# Fitting a minibinder to a DinB-like protein

A binder for this site had to cover exposed aromatic and aliphatic side chains while accommodating the polar and charged groups among them. The target, a DinB-like domain-containing protein from Sphingobacteriaceae, presented this mixture along a helical face and its neighbouring loops. All structures and binding outcomes here were computed, and none was measured in a laboratory.

Target sequence: MYQQTIERFCNQHKTIKNYIDDLPPEAIYRRLNPDKFSIHETIAYLTRYHHVFMNRLHMIIQDINPYFEVYKPDRDPEFRFTCAKSTGSLLHEMYRVRDELCGFLQAIPSEDFARIGIHEVLGRMTIDQWSEFFLLHESTQLFKIFKLAGSFWSMESVLHSNVIHLPLLSNYLDELAV

Starting 65-residue minibinder: KKKTLEEKVKILAAILGDDEDELSSSELENLKIDDDDSGYTFSDVMSKMRKKQEKMMIAFGLKNS

The predicted pose of the binder on its target:
């Protein structure tokens, strides 16, 4: 595994606190769109995905070319129970599993890096490719958290300005993404 | 029957859980990135997606170039 991939693995998840530490609970728990996750639910999803990924790595080491379906939280019976935990408890759990993942990946014998797992859509992937996929998936979710936090900060700025309010400011921020 | 790089990146974006690219169960059953001999490896697709994410983060001031 490349050293820069290991560094991302050890540090990328820590940016969550940078986005949410100054947010009030209503910003963390509310759904701005009833069909889309809140910040809290996205953190719960990431916490579950850490456990799912750890299990996938163990199966890749243990079995011959194990097969994995796309993970869907609405099909995971543990997701609802995970959402019931506090955000702080979820972050603590995520960080603990992340330390175990980092140790596991650094301890893999060189011969086992060639082992593959079969993703339902992405096809056969080595452990290095699974790790890159995990980091990219996490980046996608971290950016969602950033956008949700940003919509709160934008609304907060409007409320403090004493100017005529702009509706749907969060949609405006989303439209600036290129 | 060869997929373009952009088509493969779109499949990857949907799997990553981008809200705008969510696919139904029936749409997922017909998706395979490495089904063809297009010359685009998994590494090519991942690299393009990573670069796309970096550009977006730079545009929002989350990363320095």
């Amino acid at each position: 595994m490349y050293q820069q991939t290991i560094e991302r693995f050890c540090n990328q998840h820590k940016t969550i606190k940078n986005y949410i530490d100054d947010l009030p609970p209503e910003a963390i728990y509310r759904r701005l769109n009833p069909d889309k996750f809140s910040i809290h639910e996205t953190i719960a999803y990431l916490t579950r995905y850490h456990h799912v990924f750890m299990n996938r790595l163990h199966m890749i080491i243990q079995d011959i070319n194990p097969y994995f379906e796309v993970y869907k939280p609405d099909r995971d019976p543990e997701f609802r129970f995970t959402c019931a935990k506090s955000t702080g408890s979820l972050l603590h759990e995520m960080y603990r599993v992340r330390d175990e993942l980092c140790g596991f990946l650094q301890a893999i014998p060189s011969e086992d890096f060639a082992r593959i797992g079969i993703h339902e859509v992405l096809g056969r992937m080595t452990i290095d490719q699974w790790s890159e996929f995990f980091l990219l998936h996490e980046s996608t979710q971290l950016f969602k958290i950033f956008k949700l936090a940003g919509s709160f900060w934008s609304m907060e700025s409007v409320l403090h300005s004493n100017v005529i309010h702009l509706p749907l400011l969060s949609n405006y921020l989303d439209e600036l993404a290129v | 029957k060869k997929k373009t790089l952009e088509e493969k990146v779109k499949i990857l974006a949907a799997i990553l859980g981008d809200d705008e690219d969510e696919l139904s169960s029936s749409e997922l059953e017909n998706l395979k990135i490495d089904d063809d001999d297009s010359g685009y490896t998994f590494s090519d697709v991942m690299s393009k997606m990573r670069k796309k994410q970096e550009k977006m983060m730079i545009a929002f001031g989350l990363k320095n170039s």

Below, residues spelled out in full belong to the binder, and three-letter names belong to the target unless marked otherwise. The binder's first helix lay against Val121, Leu122 and Phe133, its second sat beside Val121, and its third ran from Met125 to Phe146. Each design was compared with the working design, the best one so far.

## 1. Positions 31 and 62

The first design changed leucine 31 to methionine and leucine 62 to phenylalanine. The former had grazed Glu120 and Val121, while the latter, in a loop, had rested on Tyr19, Phe143 and Phe146.

The pair was predicted to be neutral and was not kept. Methionine only brushed Val121, and phenylalanine held both target phenylalanines but lost Tyr19. Small gains and losses elsewhere may have cancelled.

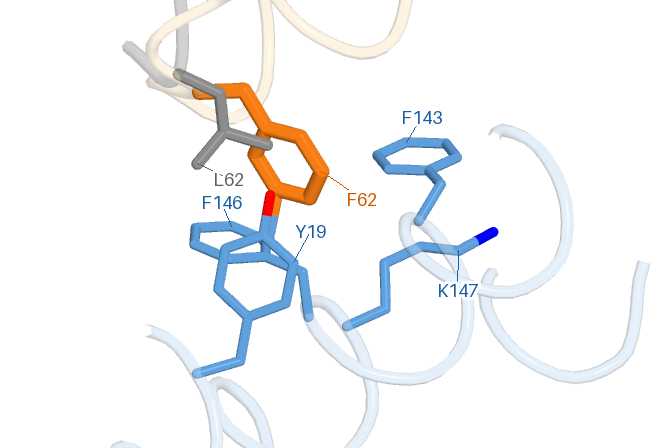
Leucine 62 (gray) to phenylalanine (orange), with target Tyr19, Phe143 and Phe146 in blue. Only one of the repeated predictions is pictured each time, with dashes for its possible hydrogen bonds; some don't hold up in repeat predictions, and the text doesn't count them.

## 2. Positions 16, 31, 32 and 60

Leucine 16 went to glycine, leucine 31 to isoleucine, lysine 32 to tyrosine and phenylalanine 60 to isoleucine. Leucine 16, in the first helix, had nestled against Phe133, Leu136 and His137. Lysine 32 had hydrogen-bonded to the Glu120 backbone, and phenylalanine 60 had covered Phe143 and Phe146.

This design scored far below the working design and was dropped. It could not be placed reliably on the target. Lost hydrophobic surface was a plausible cause, though no change was isolated.

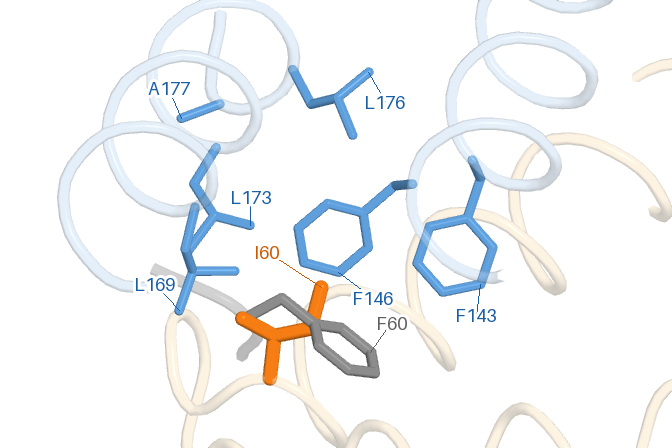
Phenylalanine 60 to isoleucine, near target Phe143 and Phe146.

## 3. Positions 28 and 56

The changes were leucine 28 to phenylalanine and methionine 56 to glycine. The old side chains had touched Val121 and Phe143, respectively.

The modelled interface fared about the same, so the working design stood. Phenylalanine found no lasting partner and glycine scarcely reached Phe143. Leucine 31 and methionine 57 took up the vacated contacts, which probably compensated.

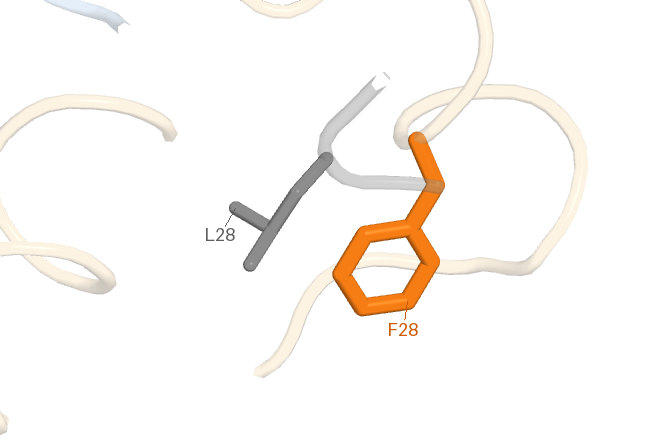
Leucine 28 to phenylalanine, with the old binder overlaid on the new pose and no target residue close enough to draw.

## 4. Positions 15 and 60

Isoleucine 15, against Val121 and Phe133, was changed to valine. Phenylalanine 60, against Phe143 and Phe146, was changed to histidine.

The pair was computed to be favorable and entered the working design. Although smaller, valine added His119 and Leu122 to its neighbours, suggesting a snugger fit. Histidine kept Phe143 and traded Phe146 for Lys147, while glutamine 53 gained a hydrogen bond to Ser139. Either change could have been responsible.

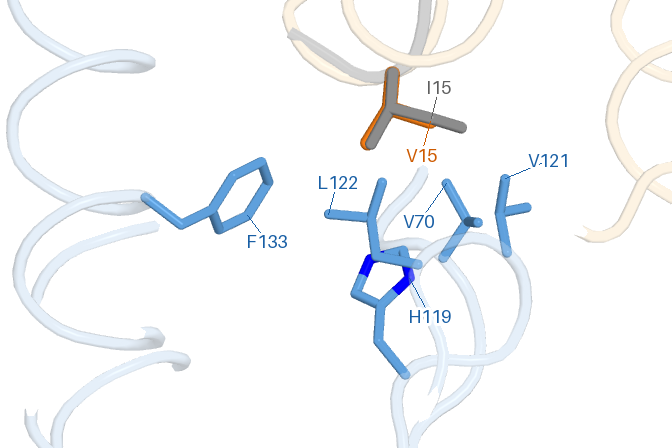
Isoleucine 15 to valine, among target His119, Val121, Leu122 and Phe133.

## 5. Positions 16 and 50

Next came leucine 16 to proline and arginine 50 to lysine. Besides its packing, the leucine had made a backbone hydrogen bond to Gln141. The arginine, in the third helix, had formed a salt bridge with Glu132 near Arg8.

The changes were predicted to be strongly deleterious and were discarded. No dependable pose emerged. Proline may have distorted the helix while removing the leucine's packing, although lysine could also have contributed.

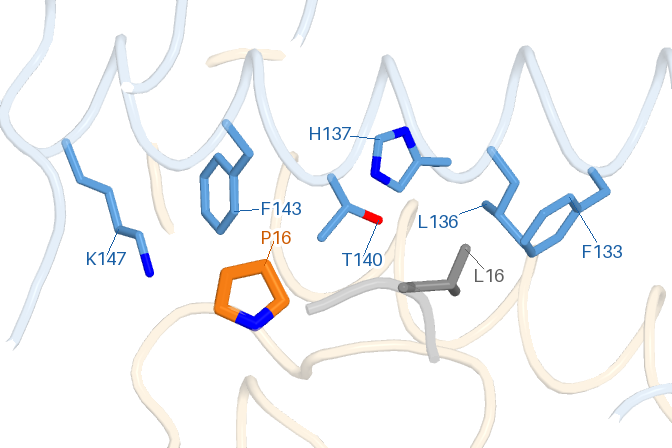
Leucine 16 to proline, overlaid on the earlier pose beside target Phe133, Leu136 and His137.

## 6. Positions 15, 31, 53 and 62

This design changed valine 15 to methionine, glutamine 53 to asparagine, and leucines 31 and 62 to phenylalanine. Valine had sat between the Val121 loop and Phe133, and glutamine, in the third helix, had hydrogen-bonded to Ser139 and Thr140.

The modelled interface deteriorated sharply, and nothing was retained. Methionine reached Val70, phenylalanine 31 met Val121 and phenylalanine 62 added Leu142, but asparagine lost Ser139. Leucine 12 also left Leu122. Crowding in the first helix or the shorter amide may have outweighed the added contacts.

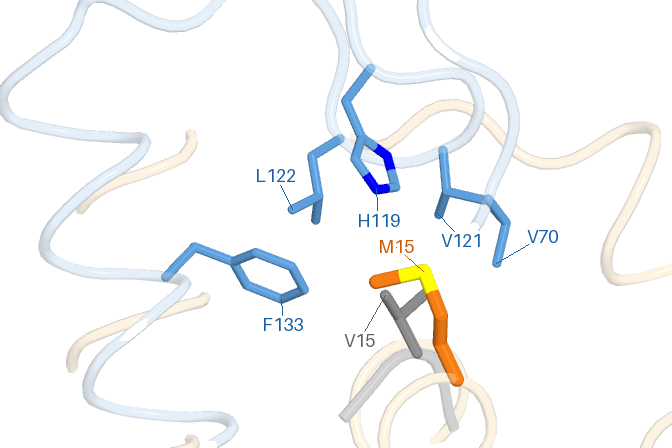
Valine 15 to methionine, among target Val70, His119, Val121 and Phe133.

## 7. Positions 16, 19, 31 and 60

Leucine 16 went to valine, aspartate 19 to lysine, leucine 31 to asparagine and histidine 60 to arginine. The aspartate, in a loop, had formed salt bridges with Lys144 and Lys147.

The set was expected to hurt binding and was left behind. Valine and arginine kept their predecessors' partners, and asparagine skimmed Val121. Lysine 19 lost steady contact, plausibly repelled by the target's lysines.

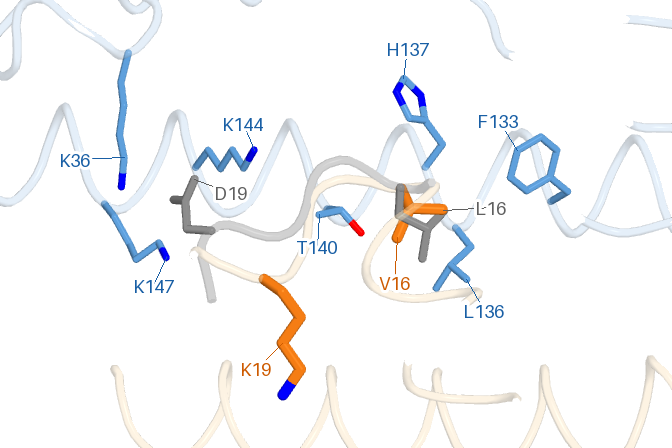
Leucine 16 to valine and aspartate 19 to lysine, with target Phe133, Lys144 and Lys147.

## 8. Positions 25 and 56

Serine 25, in the second helix and just within reach of Lys72, was changed to aspartate. Methionine 56, on Phe143, was changed to tyrosine.

The result scored below the working design and was set aside. Aspartate only grazed Lys72 and Arg75. Tyrosine stayed on Phe143, but histidine 60 lost Lys147, so the bulky ring may have disturbed its neighbours.

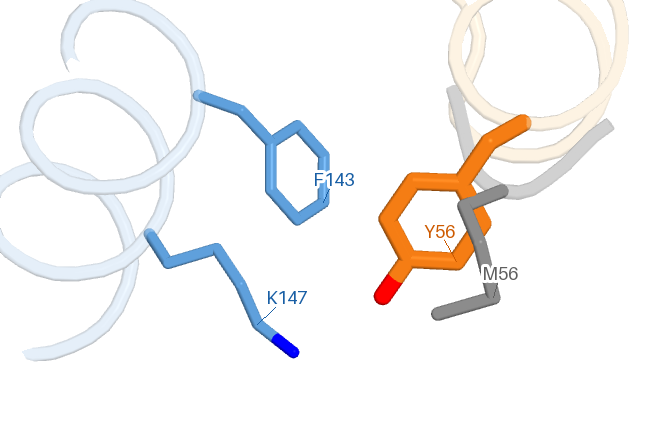
Methionine 56 to tyrosine, beside target Phe143 and Lys147.

## 9. Positions 12, 18, 29 and 53

The changes were leucine 12 to phenylalanine, aspartate 18 to serine, glutamate 29 to arginine and glutamine 53 to asparagine. Leucine had lain on Leu122 and Phe133, aspartate had brushed Thr140 and Lys144, and glutamate had paired with Lys72 and Arg75.

They were computed to be highly unfavorable and were not adopted. Phenylalanine added Leu136, but arginine forfeited the salt bridges and asparagine lost Thr140. The charge reversal and the shortened amide were both plausible causes.

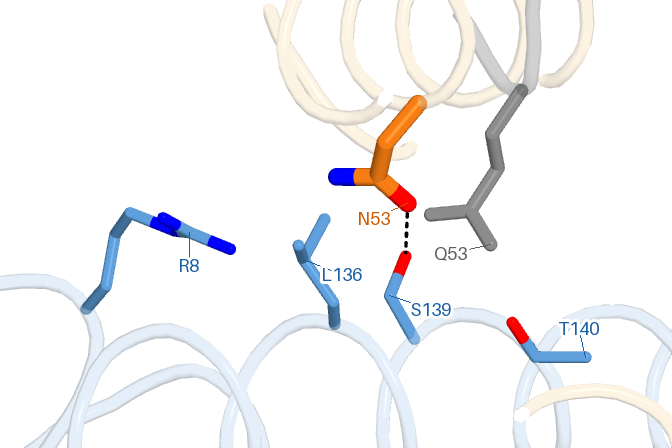
Glutamine 53 to asparagine, near target Leu136, Ser139 and Thr140.

## 10. Positions 42 and 46

In the third helix, phenylalanine 42 went to methionine and methionine 46 to leucine. The first had touched Met125 and Gln129, the second Glu132 and Leu136.

The modelled interface improved, and both changes were carried forward. Methionine 42 added Leu122, leucine 46 added Gln129 and Phe133, and serine 43 hydrogen-bonded to Gln129. Together, a flexible chain and a compact branched one probably seated the helix better.

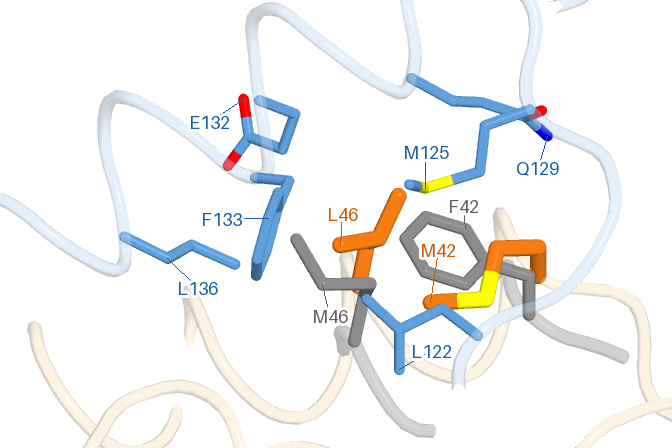
Phenylalanine 42 to methionine and methionine 46 to leucine, against target Leu122, Gln129 and Phe133.

## 11. Positions 23, 33, 34 and 53

This design changed leucine 23 to tyrosine, isoleucine 33 to valine, aspartate 34 to histidine and glutamine 53 to arginine. Of the three loop residues, only isoleucine had steadily engaged the target, touching Leu122 and pairing backbones with Val121.

The combination was predicted to be deleterious and was dropped. Contacts at those loop positions were unchanged, and arginine preserved glutamine's hydrogen bonds. However, leucine 46 and arginine 50 came off Leu136, perhaps to accommodate the longer side chain.

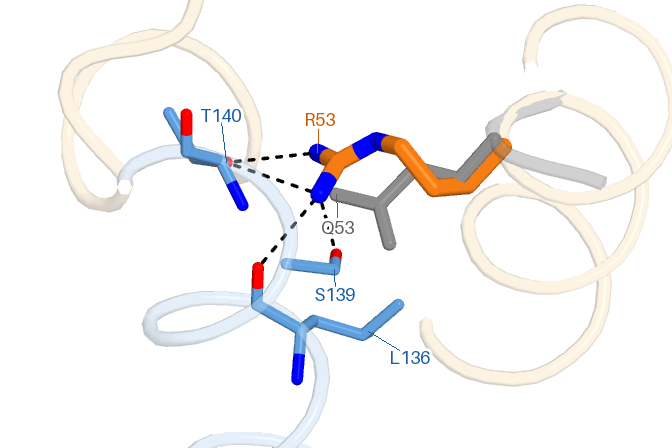
Glutamine 53 to arginine, beside target Leu136, Ser139 and Thr140.

## 12. Positions 16 and 20

Leucine 16, still on Phe133, Leu136 and His137, was changed to lysine. Glutamate 20, a loop residue grazing Lys36, was changed to tryptophan.

The pair was expected to hurt binding greatly and was rejected. The binder's placement became uncertain, possibly because burying a charge against a largely nonpolar patch is costly.

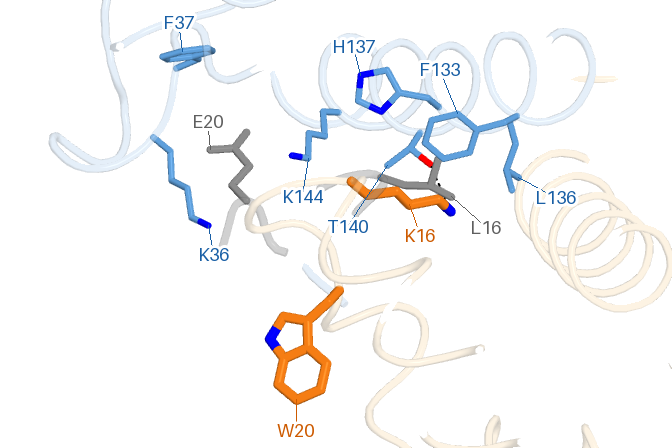
Leucine 16 to lysine and glutamate 20 to tryptophan, with target Lys36, Phe133 and Leu136.

## 13. Positions 12, 16, 34 and 62

Leucine 12 went to methionine, aspartate 34 to serine, and leucines 16 and 62 to glutamate. All three leucines had covered hydrophobic surface, whereas the aspartate had no regular partner.

This version scored below the working design, which stayed in place. The pose shifted, with glutamate 16 forming a salt bridge to Arg56 and hydrogen bonds to Tyr49 and His119. Methionine kept Leu122 and Phe133, but glutamate 62 disengaged. The new polar contacts apparently did not repay the lost packing.

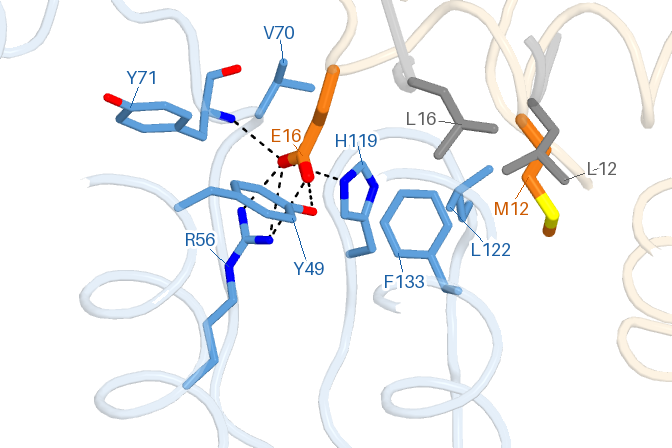
Leucine 16 to glutamate and leucine 12 to methionine, with the old binder overlaid on the new pose near target Tyr49, Arg56 and Phe133.

## 14. Positions 20, 25, 28 and 57

The changes were glutamate 20 to aspartate, serine 25 to aspartate, leucine 28 to isoleucine and methionine 57 to phenylalanine. Leucine had rested on Val121, glutamate had brushed Lys36, methionine had skimmed Ser139, and serine had lacked a stable contact.

The set was predicted to be beneficial and joined the working design. Aspartate 20 formed a salt bridge with Lys144, and aspartate 25 with Lys72 and Arg75. Isoleucine met Val70 and Glu120, and phenylalanine met Phe143. Charge pairing probably helped, but aspartate 25 had made no such bridges in design 8, so its value seemed to depend on context.

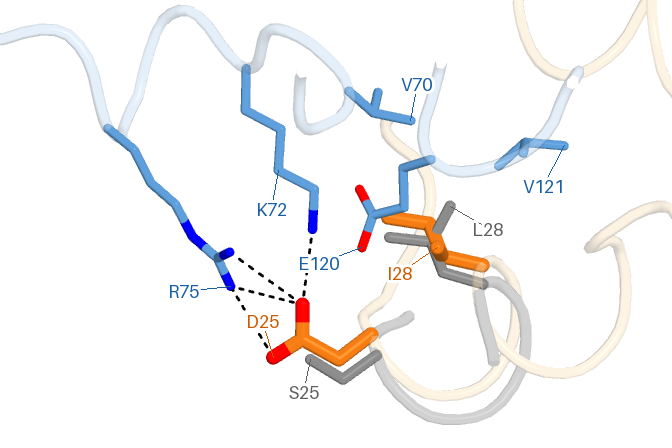
Leucine 28 to isoleucine and serine 25 to aspartate, with target Val70, Lys72, Arg75 and Glu120.

## 15. Positions 15 and 22

Valine 15, between the Val121 loop and Phe133, went to arginine. Glutamate 22, lying on Pro73 near the like-charged Asp74, went to lysine.

The pair was computed to be unfavorable and was not kept. Arginine traded His119 for Val70, lysine found no steady partner, and aspartate 20 lost its salt bridge. A long, charged side chain may have fitted poorly in valine's small niche.

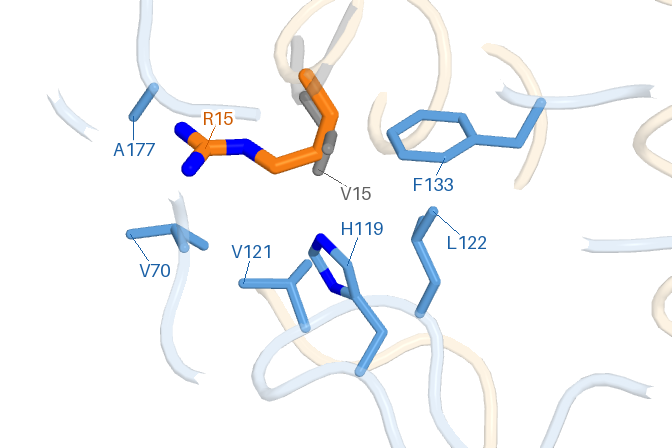
Valine 15 to arginine, among target Val70, His119, Val121 and Phe133.

## 16. Positions 16, 32, 50 and 53

This design changed leucine 16 to glutamine, lysine 32 to leucine, arginine 50 to leucine and glutamine 53 to tyrosine. Their respective partners had included Phe133, Glu120, Glu132 and Thr140.

It scored far below the working design and was discarded. No trustworthy pose was found. Removing hydrophobic packing, a salt bridge and a hydrogen-bonding amide at once likely cost too much.

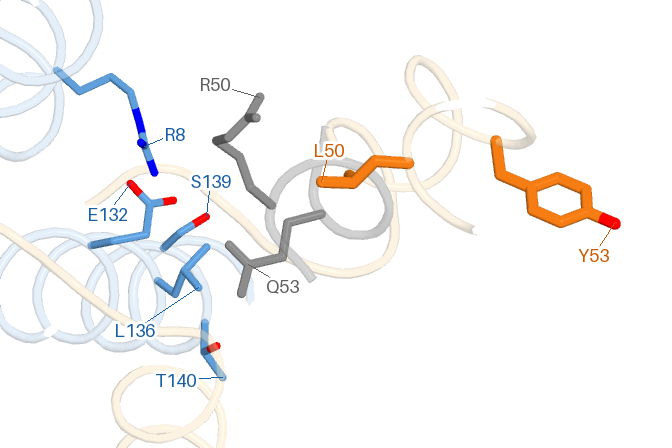
Glutamine 53 to tyrosine and arginine 50 to leucine, overlaid on the earlier pose near target Glu132, Ser139 and Thr140.

## What the predictions favored

The best design combined the changes from designs 4, 10 and 14. It scored far above the start, with a confidently predicted interface.

Final sequence: KKKTLEEKVKILAAVLGDDDDELSDSEIENLKIDDDDSGYTMSDVLSKMRKKQEKMFIAHGLKNS

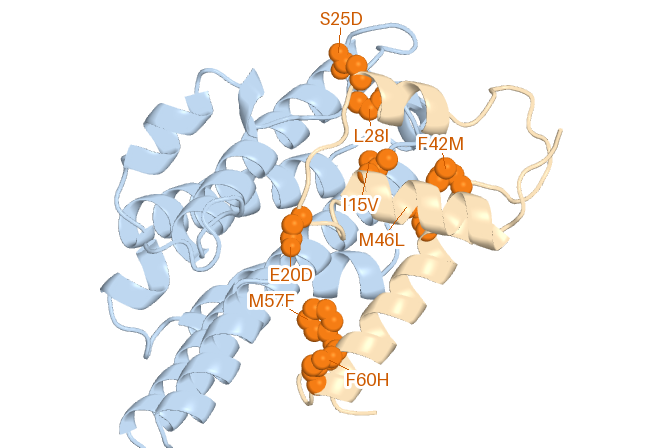
The final complex, with the target pale blue, the binder pale orange and the changed side chains as orange spheres.

The predictions favored nonpolar, mostly compact side chains around Leu122, Phe133 and Leu136, supplied by the binder's Leu12, Val15, Leu16, Met42 and Leu46. Along the third helix, they favored the binder's Arg50 opposite Glu132 and its Gln53 reaching both Ser139 and Thr140. Cover for Phe143 was more negotiable, and came from the binder's Met56, Phe57, His60 and Leu62. At the edge, acidic residues at binder positions 20 and 25 complemented Lys144, Lys72 and Arg75.

Because changes always came in groups, these preferences remained inferences. Still, every design that replaced leucine 16 or glutamine 53 was predicted to bind worse. The predictions also argued against long side chains at binder position 15, and against positive charges at positions 19 and 29, where the target's own basic residues lay close by.